Interviewer: Two chains to start with. The target is an acylphosphatase from Burkholderiales, possibly one domain of a longer protein, and the binder is an 86-residue minibinder.
Target sequence: MNPGDKNEAIECRLVRLRGRVQGVGYRDACLHHARAKGITGWVRNRADGSVEAMLQGSRRELDAMCNWLRDGVPGAWVDALELTQVPPPFDRLDRFERLPSL
Starting binder sequence: MIDFKEAREAIEKLREEVRENWDESLIGLYLFEFSNMFKALFGPELFKEFSYEFSKKVGFEQSYEQFFEDLFDEAERFLNELEAKQ

The two are predicted to dock like this:
Amino acid sequence: MNPGDKNEAIECRLVRLRGRVQGVGYRDACLHHARAKGITGWVRNRADGSVEAMLQGSRRELDAMCNWLRDGVPGAWVDALELTQVPPPFDRLDRFERLPSL
Amino acid sequence: MIDFKEAREAIEKLREEVRENWDESLIGLYLFEFSNMFKALFGPELFKEFSYEFSKKVGFEQSYEQFFEDLFDEAERFLNELEAKQ
């Protein structure tokens, strides 16, 4: 690989957040933060009380986003963050959205 | 060293901004602004402590308007506790 090229491959991660994460504005905080950082994907509540998100961006961006998800939302408390790397090929998403709850 | 007068004024200013411009579609922005303000005043370690304590008090059926009032009330309580330890 020649130096000087773009080095930021786009990754896709599926994340499940468990704990006190519903009813505290968590999805709206995720929406704002992801859009501010140029991360695309979606976030939704699940019936079991968890929050689920799909995140697309560079490794650096997604590492920072996941760190923020753990303790960046006031009034939320994350007991667990479960991460699954989604291997290519995956459809590129062009915005970040809040999806209906499941 | 925390300037408690300045911190109290910053908390109240943001509370008034959220009240006066209330829009439920902007909850994420309000949380972002609160977090930045709090970290700037007290640092990230105290933010984690504050968030944990507040999370134990949050009800699942309160309105978002009441949630934010409680959030700002807790921030003032937290500030008062810090001041009392000085």
Where do they meet?

Designer: On the target, the site centers on the loop from Asp71 to Ala76, with a second loop, Gly23 to Gly25, beside it. Helix residues Asp28, Ala29, His32, His33 and Trp68 line one part, and strand residues Arg20 and Trp77 another. The binder covers this with helices 2, 3 and 4. Helix 2 brings mostly greasy side chains, helix 3 mixes aromatics with polar groups, and helix 4 adds a few more contacts. Nothing here is measured: the structures and every effect on binding are a model's predictions.

Interviewer: The first design is Leu31Gln + Phe67Thr. What do the old residues do, and how should the variant be ranked against the template in predicted binding?

Designer: The binder's Leu31, on helix 2, nestles against the target's Gly25, Ala29 and Pro74. Phe67, on helix 4, rests on Val24. The variant is predicted to rank far below the template, which stays unchanged. The model finds no reliable placement for either new side chain. Both edits put a polar group where a greasy one met a largely nonpolar surface, which probably costs binding, but the pair doesn't show which edit matters more.

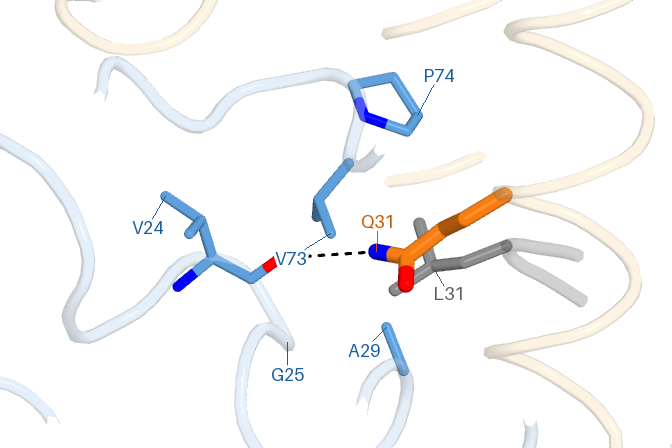
Close-up of Leu31Gln, old side chain gray and new one orange, with the target's Val24, Gly25, Ala29, Val73 and Pro74 in blue. Here and below, any dashes link polar atoms that lie close in one sampled model; a bond that most other predictions lack is treated as absent in the text.

Interviewer: Next, Ser55Tyr on helix 3. Is it predicted to help or hurt?

Designer: Ser55 is small. Its backbone hydrogen-bonds to the target's Arg20, and it sits close against Gly75. The edit is predicted to hurt, and badly, so the template stands. Tyr55 has no dependable position in the model. The likely reason is size: a large ring replaces a very small side chain at a close contact.

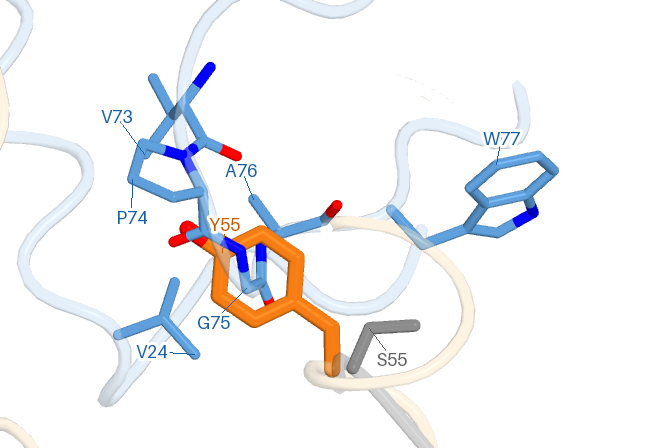
Close-up of Ser55Tyr, the variant laid onto the earlier design's pose, with the target's Val24, Val73, Pro74, Gly75, Ala76 and Trp77.

Interviewer: Then Tyr52His + Phe60Ile. How does this pair alter the predicted interaction?

Designer: Tyr52, on helix 3, lies against the target's Trp77. Phe60, in the loop before helix 4, has no lasting contact with the target. The interaction is predicted to be essentially unaltered, and the template is kept. His52 still meets Trp77, and Ile60 touches nothing steadily, as before. Histidine is also aromatic, which may be why it can stand in for tyrosine here.

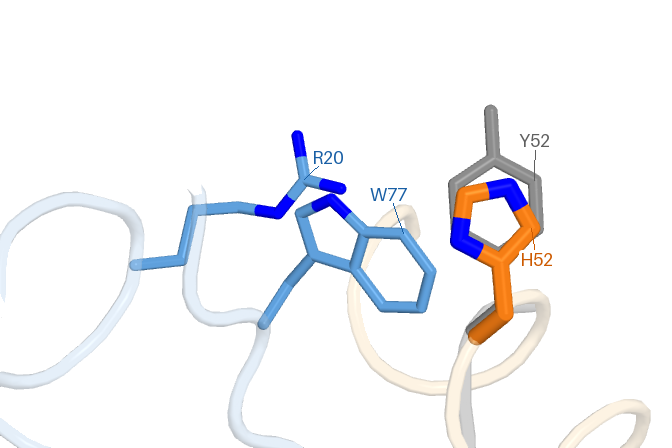
Close-up of Tyr52His with the target's Arg20 and Trp77.

Interviewer: Now Ser51Asn, also on helix 3. Does the binder attach better than before, according to the model?

Designer: Ser51's side chain hydrogen-bonds to the target's backbone at Val73 and Gly75. With asparagine the binder is predicted to attach better, so this design becomes the template. Asn51 keeps both bonds, adds one to the backbone of Ala76, and makes contact with Pro74. Elsewhere, the binder's Phe32 now reaches His33 as well, Ser35 meets Pro74, and Phe67 shifts from Val24 to Gly75. A plausible reason is that asparagine is longer than serine and its amide can form more hydrogen bonds.

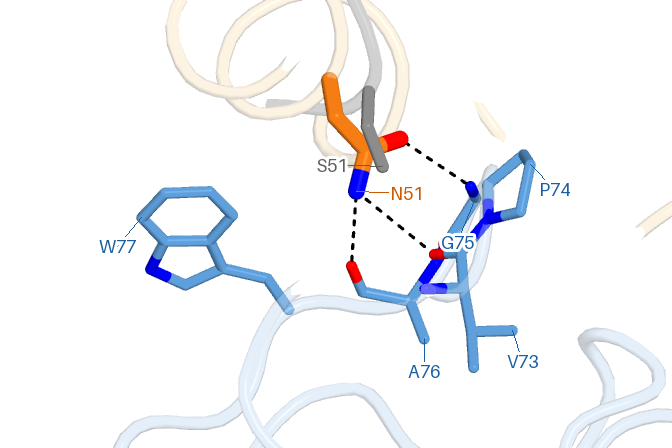
Close-up of Ser51Asn with the target's Val73, Pro74, Gly75, Ala76 and Trp77.

Interviewer: The same position comes up in Asn51Val + Tyr64His. Where should that rank against the new template?

Designer: Asn51 holds the backbone of Val73, Gly75 and Ala76, while Tyr64, on helix 4, leans on Gly25. The variant is predicted to rank far below the template, so neither edit is carried forward. Neither new side chain settles into a trustworthy position. Valine's side chain cannot hydrogen-bond, which probably accounts for part of the loss, though the share due to His64 is unknown.

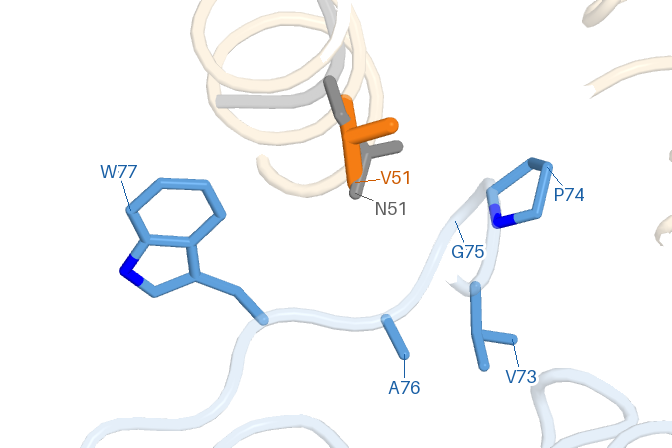
Close-up of Asn51Val, the variant laid onto the earlier design's pose, with the target's Val73, Pro74, Gly75, Ala76 and Trp77.

Interviewer: Tyr52Phe, on its own. Help or hurt?

Designer: Tyr52 still lies against Trp77, and this edit removes only its hydroxyl. The prediction is neither: binding comes out about level, and the template keeps its tyrosine. Phe52 holds the same contact with Trp77. That suggests the ring does most of the work and the hydroxyl adds little.

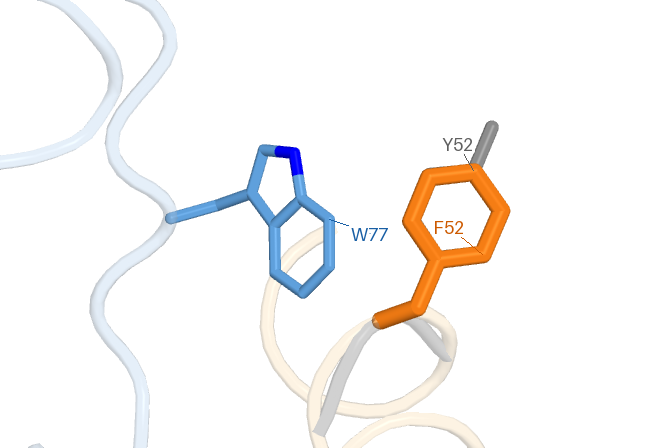
Close-up of Tyr52Phe with the target's Trp77.

Interviewer: Asn51His + Lys56Arg. What does this pair do to the predicted interaction?

Designer: Asn51 makes its three backbone hydrogen bonds, and Lys56, further along helix 3, only grazes the target's Arg20. The interaction is predicted to be greatly diminished, and the template remains. The model is unsure where either new side chain goes. Histidine can hydrogen-bond, but its ring is bulkier than asparagine's amide and may not fit the same space. Arg56 could contribute too, since the edits arrive together.

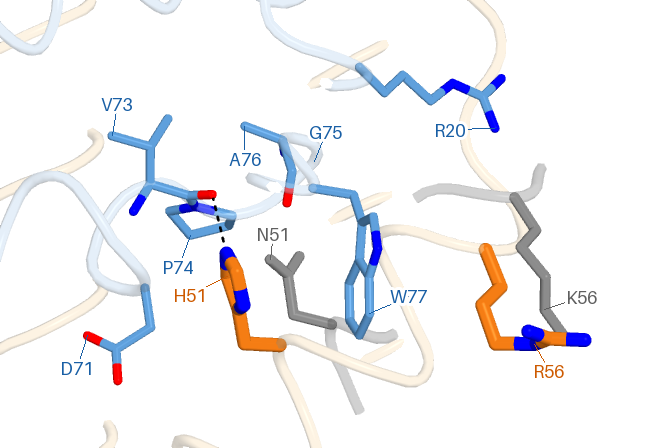
Close-up of Asn51His + Lys56Arg with the target's Arg20, Asp71, Val73, Pro74, Gly75, Ala76 and Trp77.

Interviewer: Phe47Lys + Tyr52Ile, both on helix 3. Does the model have the binder attaching better?

Designer: Phe47 covers Gly72 and Pro74, and Tyr52 covers Trp77. The answer is no: it is predicted to attach far less well, and the template doesn't change. Neither replacement has a well-defined place. One edit puts a charge where an aromatic ring met glycine and proline, and the other takes away the ring facing Trp77. Either could plausibly be costly, and the pair can't separate them.

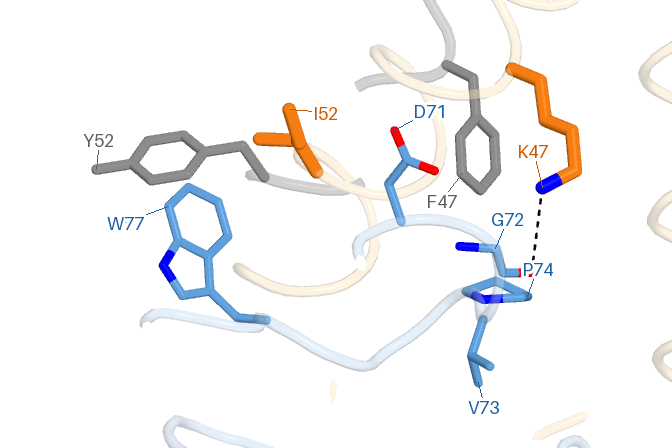
Close-up of Phe47Lys + Tyr52Ile with the target's Asp71, Gly72, Val73, Pro74 and Trp77.

Interviewer: Ser35Gly + Phe60Pro. How should this one rank?

Designer: Ser35, on helix 2, hydrogen-bonds through its side chain to the backbone of Gly72 and touches Pro74. Phe60, in the loop, still has no steady contact. The variant is predicted to rank above the template, and both edits are carried forward. Yet Gly35 loses the hydrogen bond and keeps only a faint contact with Pro74, while Pro60 touches nothing steadily. The contacts therefore don't explain the gain. Proline may help by stiffening the loop, but that is a guess, and the edits aren't tested apart.

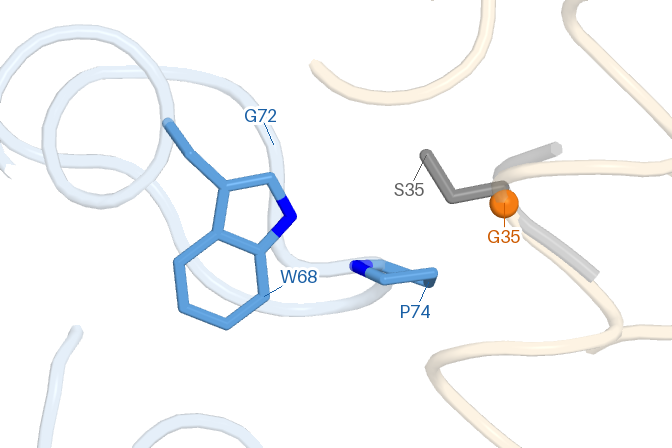
Close-up of Ser35Gly with the target's Trp68, Gly72 and Pro74.

Interviewer: Phe54Glu, on helix 3. Predicted to help or hurt?

Designer: Phe54 sits against the target's Gly75. The edit is predicted to hurt, by a large margin, so Phe54 stays in the template. Glu54 still touches Gly75, but Asn51 loses its hydrogen bonds to the backbone of Val73 and Ala76. Ser55 does gain contact with Arg20, and Phe67 with Val24. The likely problem is a charged side chain taking the place of a greasy one, with the neighboring hydrogen bonds disturbed as well.

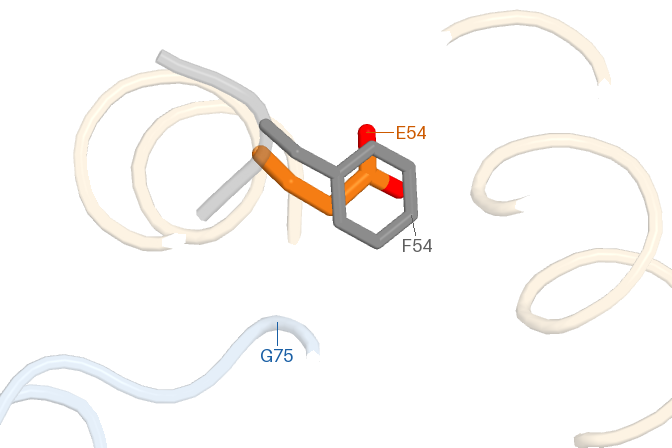
Close-up of Phe54Glu with the target's Gly75.

Interviewer: Leu29Phe + Val58Ile makes two greasy side chains larger. How is the interaction altered?

Designer: Leu29, on helix 2, meets His32 of the target, and Val58, in the loop after helix 3, meets Val24. The interaction is predicted to be diminished, a plain loss rather than a large one, and the template is retained. Phe29 still meets His32, and Ile58 keeps Val24 while adding Gly75. Nothing in those contacts explains the drop. The added bulk may fit poorly, but which edit is responsible stays open.

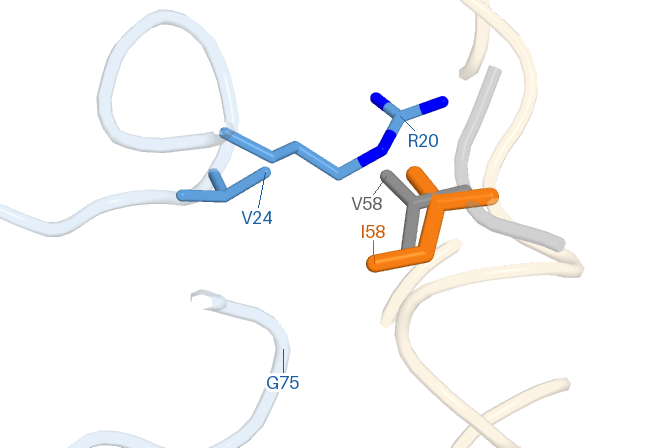
Close-up of Val58Ile with the target's Arg20, Val24 and Gly75.

Interviewer: Phe32Gln + Phe47Ile removes two aromatic rings. Is the binder expected to attach better than before?

Designer: Phe32, on helix 2, covers His32 and His33, and Phe47 covers Gly72 and Pro74. It is predicted to attach about as before, so the template isn't replaced. Gln32 stays against His32 and hydrogen-bonds to His33. Ile47 has only slight contact with Asp71, Gly72 and Pro74. Leu31 loses Pro74 and Ser55 loses its backbone bond to Arg20, while Lys48 gains Trp77 and Asn51 gains a bond to the backbone of Asp71 and contact with Ala76. Gains and losses may roughly cancel.

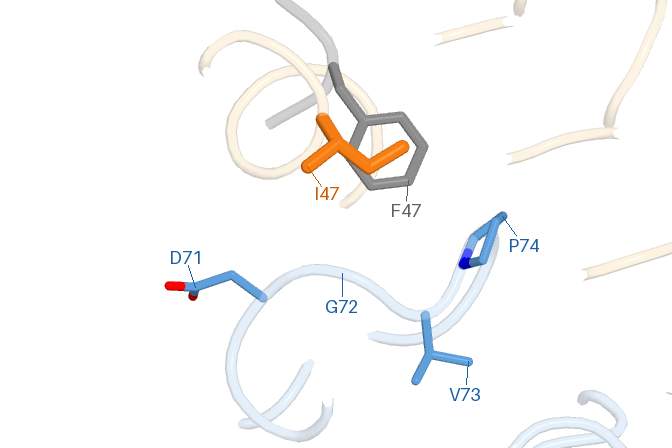
Close-up of Phe47Ile with the target's Asp71, Gly72, Val73 and Pro74.

Interviewer: Over to helix 4, with Tyr64Phe + Phe67Lys. Above or below the template?

Designer: Tyr64 rests on Gly25, and Phe67 on Gly75. The variant is predicted to rank above, and it becomes the template. Phe64 now meets Val24 as well as Gly25, while Lys67 has just a marginal contact with Gly23. Losing the hydroxyl may suit position 64 beside nonpolar Val24. How much Lys67 adds or costs can't be read from the pair.

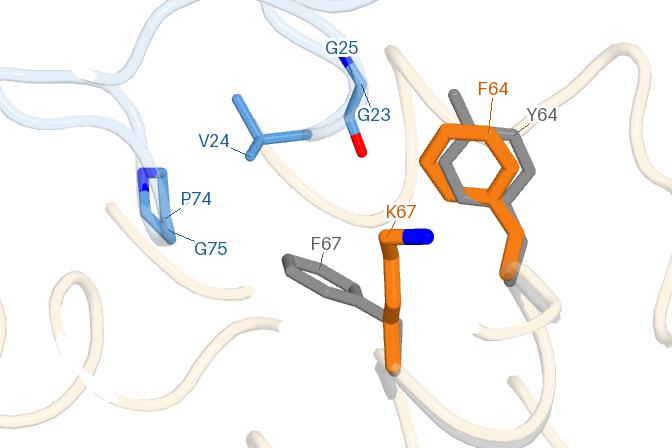
Close-up of Tyr64Phe + Phe67Lys with the target's Gly23, Val24, Gly25, Pro74 and Gly75.

Interviewer: Lys48Arg + Phe50Trp, on helix 3. Help or hurt?

Designer: Lys48 forms a salt bridge with the target's Asp71, and Phe50 has no steady contact. The prediction is neither, so the template holds. Arg48 keeps the salt bridge and also meets Trp77, Trp50 stays out of steady contact, and Leu71 on helix 4 loses Pro74. Arginine carries the same positive charge as lysine, which probably explains why the exchange is tolerated.

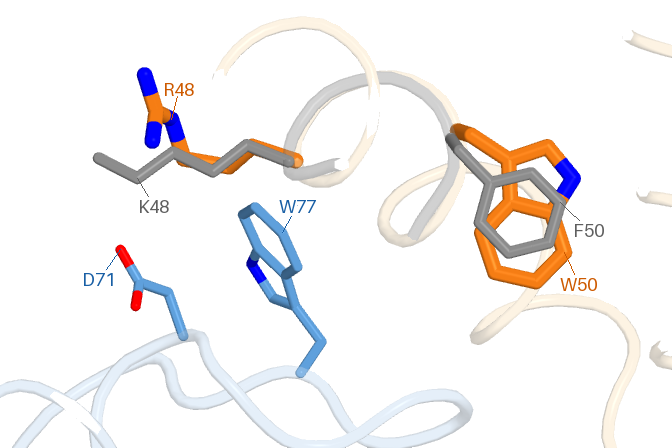
Close-up of Lys48Arg + Phe50Trp with the target's Asp71 and Trp77.

Interviewer: Asn36Glu, on helix 2. What happens to the interaction?

Designer: Asn36 has no steady contact with the target. The model leaves the interaction unaltered, and the template keeps Asn36. Glu36 doesn't make a steady contact either, so a negligible effect is unsurprising.

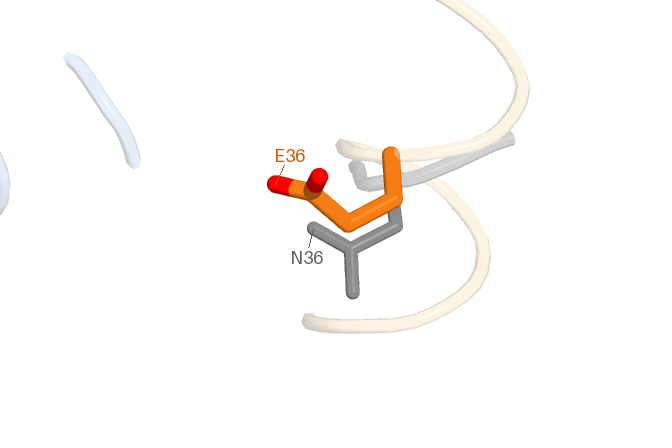
Close-up of Asn36Glu, with no target residue near enough to be drawn.

Interviewer: Phe32Met + Lys56Phe. Does the binder attach better in the prediction?

Designer: Phe32 covers His32 and His33, and Lys56 lightly touches Arg20. No: it is predicted to attach far less well, and the template survives. Met32 keeps only a trace of contact with His33, and Phe56 has none that lasts. Contacts also vanish elsewhere: Ile27 with Asp28, Ser55 with Arg20, and Val58 with Val24. Such a broad loss fits the result, but the pair doesn't reveal which edit sets it off.

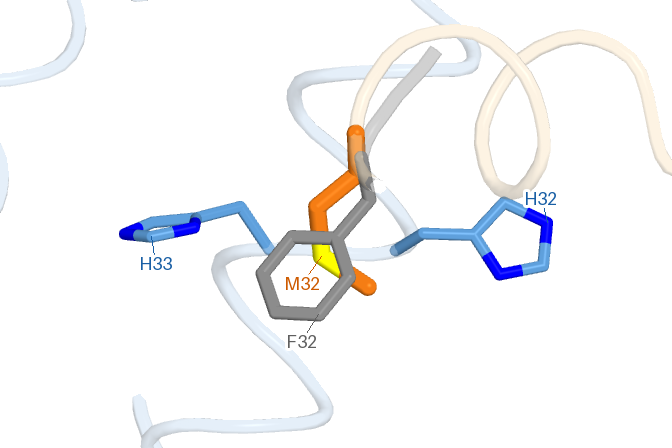
Close-up of Phe32Met with the target's His32 and His33.

Interviewer: Asn36Glu + Lys48Arg combines two edits already discussed. Where does it rank?

Designer: Asn36 is still out of steady contact, and Lys48 still pairs with Asp71. The design is predicted to rank level with the template, which is left as it is. Arg48 keeps the salt bridge and adds Trp77, while Glu36 makes no steady contact. The extra contact with Trp77 brings no visible predicted gain, and the contacts don't say why.

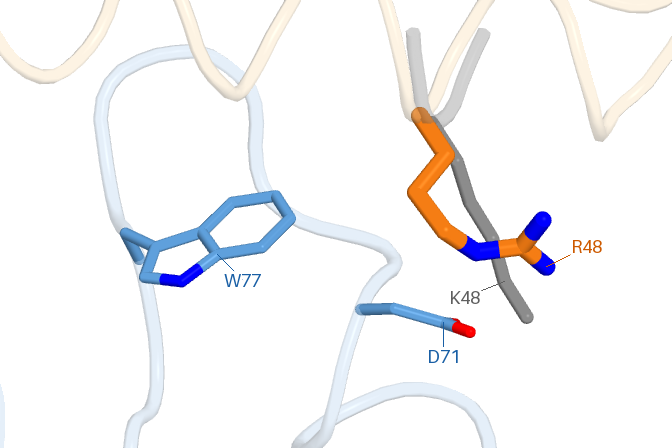
Close-up of Lys48Arg with the target's Asp71 and Trp77.

Interviewer: And Phe32Tyr + Leu71Val?

Designer: Phe32 lies over His32 and His33, and Leu71, on helix 4, meets Pro74. The pair is predicted to hurt, severely, and the template is unchanged. Tyr32 keeps both histidines and even gains a hydrogen bond to His33. Val71, which is shorter, hardly reaches Pro74. That lost contact seems too small to explain such a drop, so the cause remains unclear.

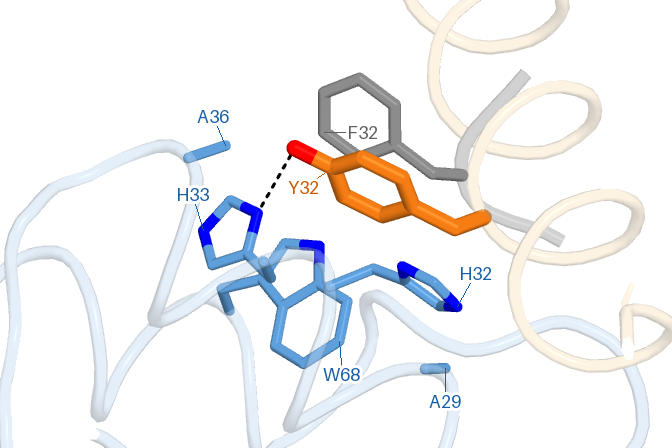
Close-up of Phe32Tyr with the target's Ala29, His32, His33, Ala36 and Trp68.

Interviewer: So which design finishes on top?

Designer: The one carrying Ser51Asn, Ser35Gly + Phe60Pro, and Tyr64Phe + Phe67Lys. It is predicted to rank far above the starting binder, and the model is confident in its interface.
Final binder sequence: MIDFKEAREAIEKLREEVRENWDESLIGLYLFEFGNMFKALFGPELFKEFNYEFSKKVGPEQSFEQKFEDLFDEAERFLNELEAKQ

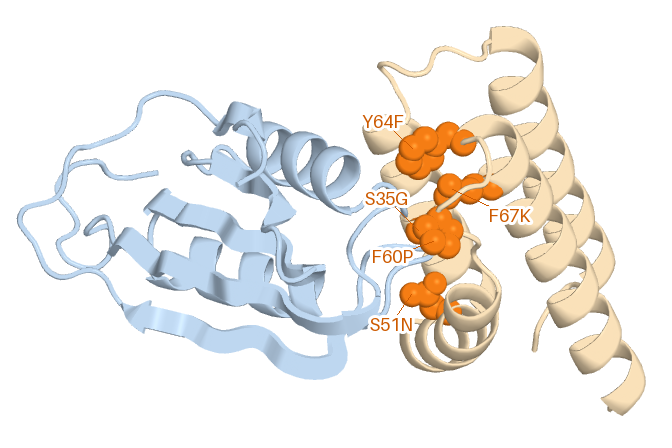
The whole final complex, target pale blue and binder pale orange, with the side chains that differ from the start shown as orange spheres.

Interviewer: What does this target want from a binder?

Designer: The predictions favor a greasy surface with a few well-placed polar groups. The clearest lesson is at position 51, facing the target's loop from Val73 to Ala76. Asparagine, which hydrogen-bonds to that loop's backbone, is favored over serine. Valine and histidine each sit in designs that fall far behind, though each has a partner edit.

Nearby, position 54 favors phenylalanine over a charged glutamate, and position 55 favors a small serine over tyrosine. Both verdicts come from single edits. Position 52 wants an aromatic ring against Trp77: phenylalanine matches tyrosine, histidine holds level in a pair, and isoleucine appears only in a pair that fails. Position 48 wants a positive charge for Asp71, and lysine and arginine serve about equally.

Interviewer: And the rest of the surface?

Designer: Leu31 fits the nonpolar patch of Gly25, Ala29 and Pro74, and a polar replacement there looks risky, though it is tested only beside Phe67Thr. Position 47 seems to accept isoleucine but perhaps not lysine, again judging from pairs. Phenylalanine at 64 is a reasonable choice near Val24 and Gly25. Position 32 is harder to read: glutamine holds level in one pair, while methionine and tyrosine appear in pairs that do badly, so phenylalanine is simply the safest choice. Leu29 and Val58 are best left at their present size until each is tested alone. Ile27 and Phe34 also make contact, with Asp28 and Pro74, but no edit tests them.

Away from steady contact, position 36 tolerates change, and the loop at 60 accepts proline in a favored pair. What the predictions advise against is charge in the greasy patches, bulk beside Gly75, and giving up the hydrogen bonds at position 51. Extra contacts alone are a poor guide, since several designs gain them without any predicted benefit.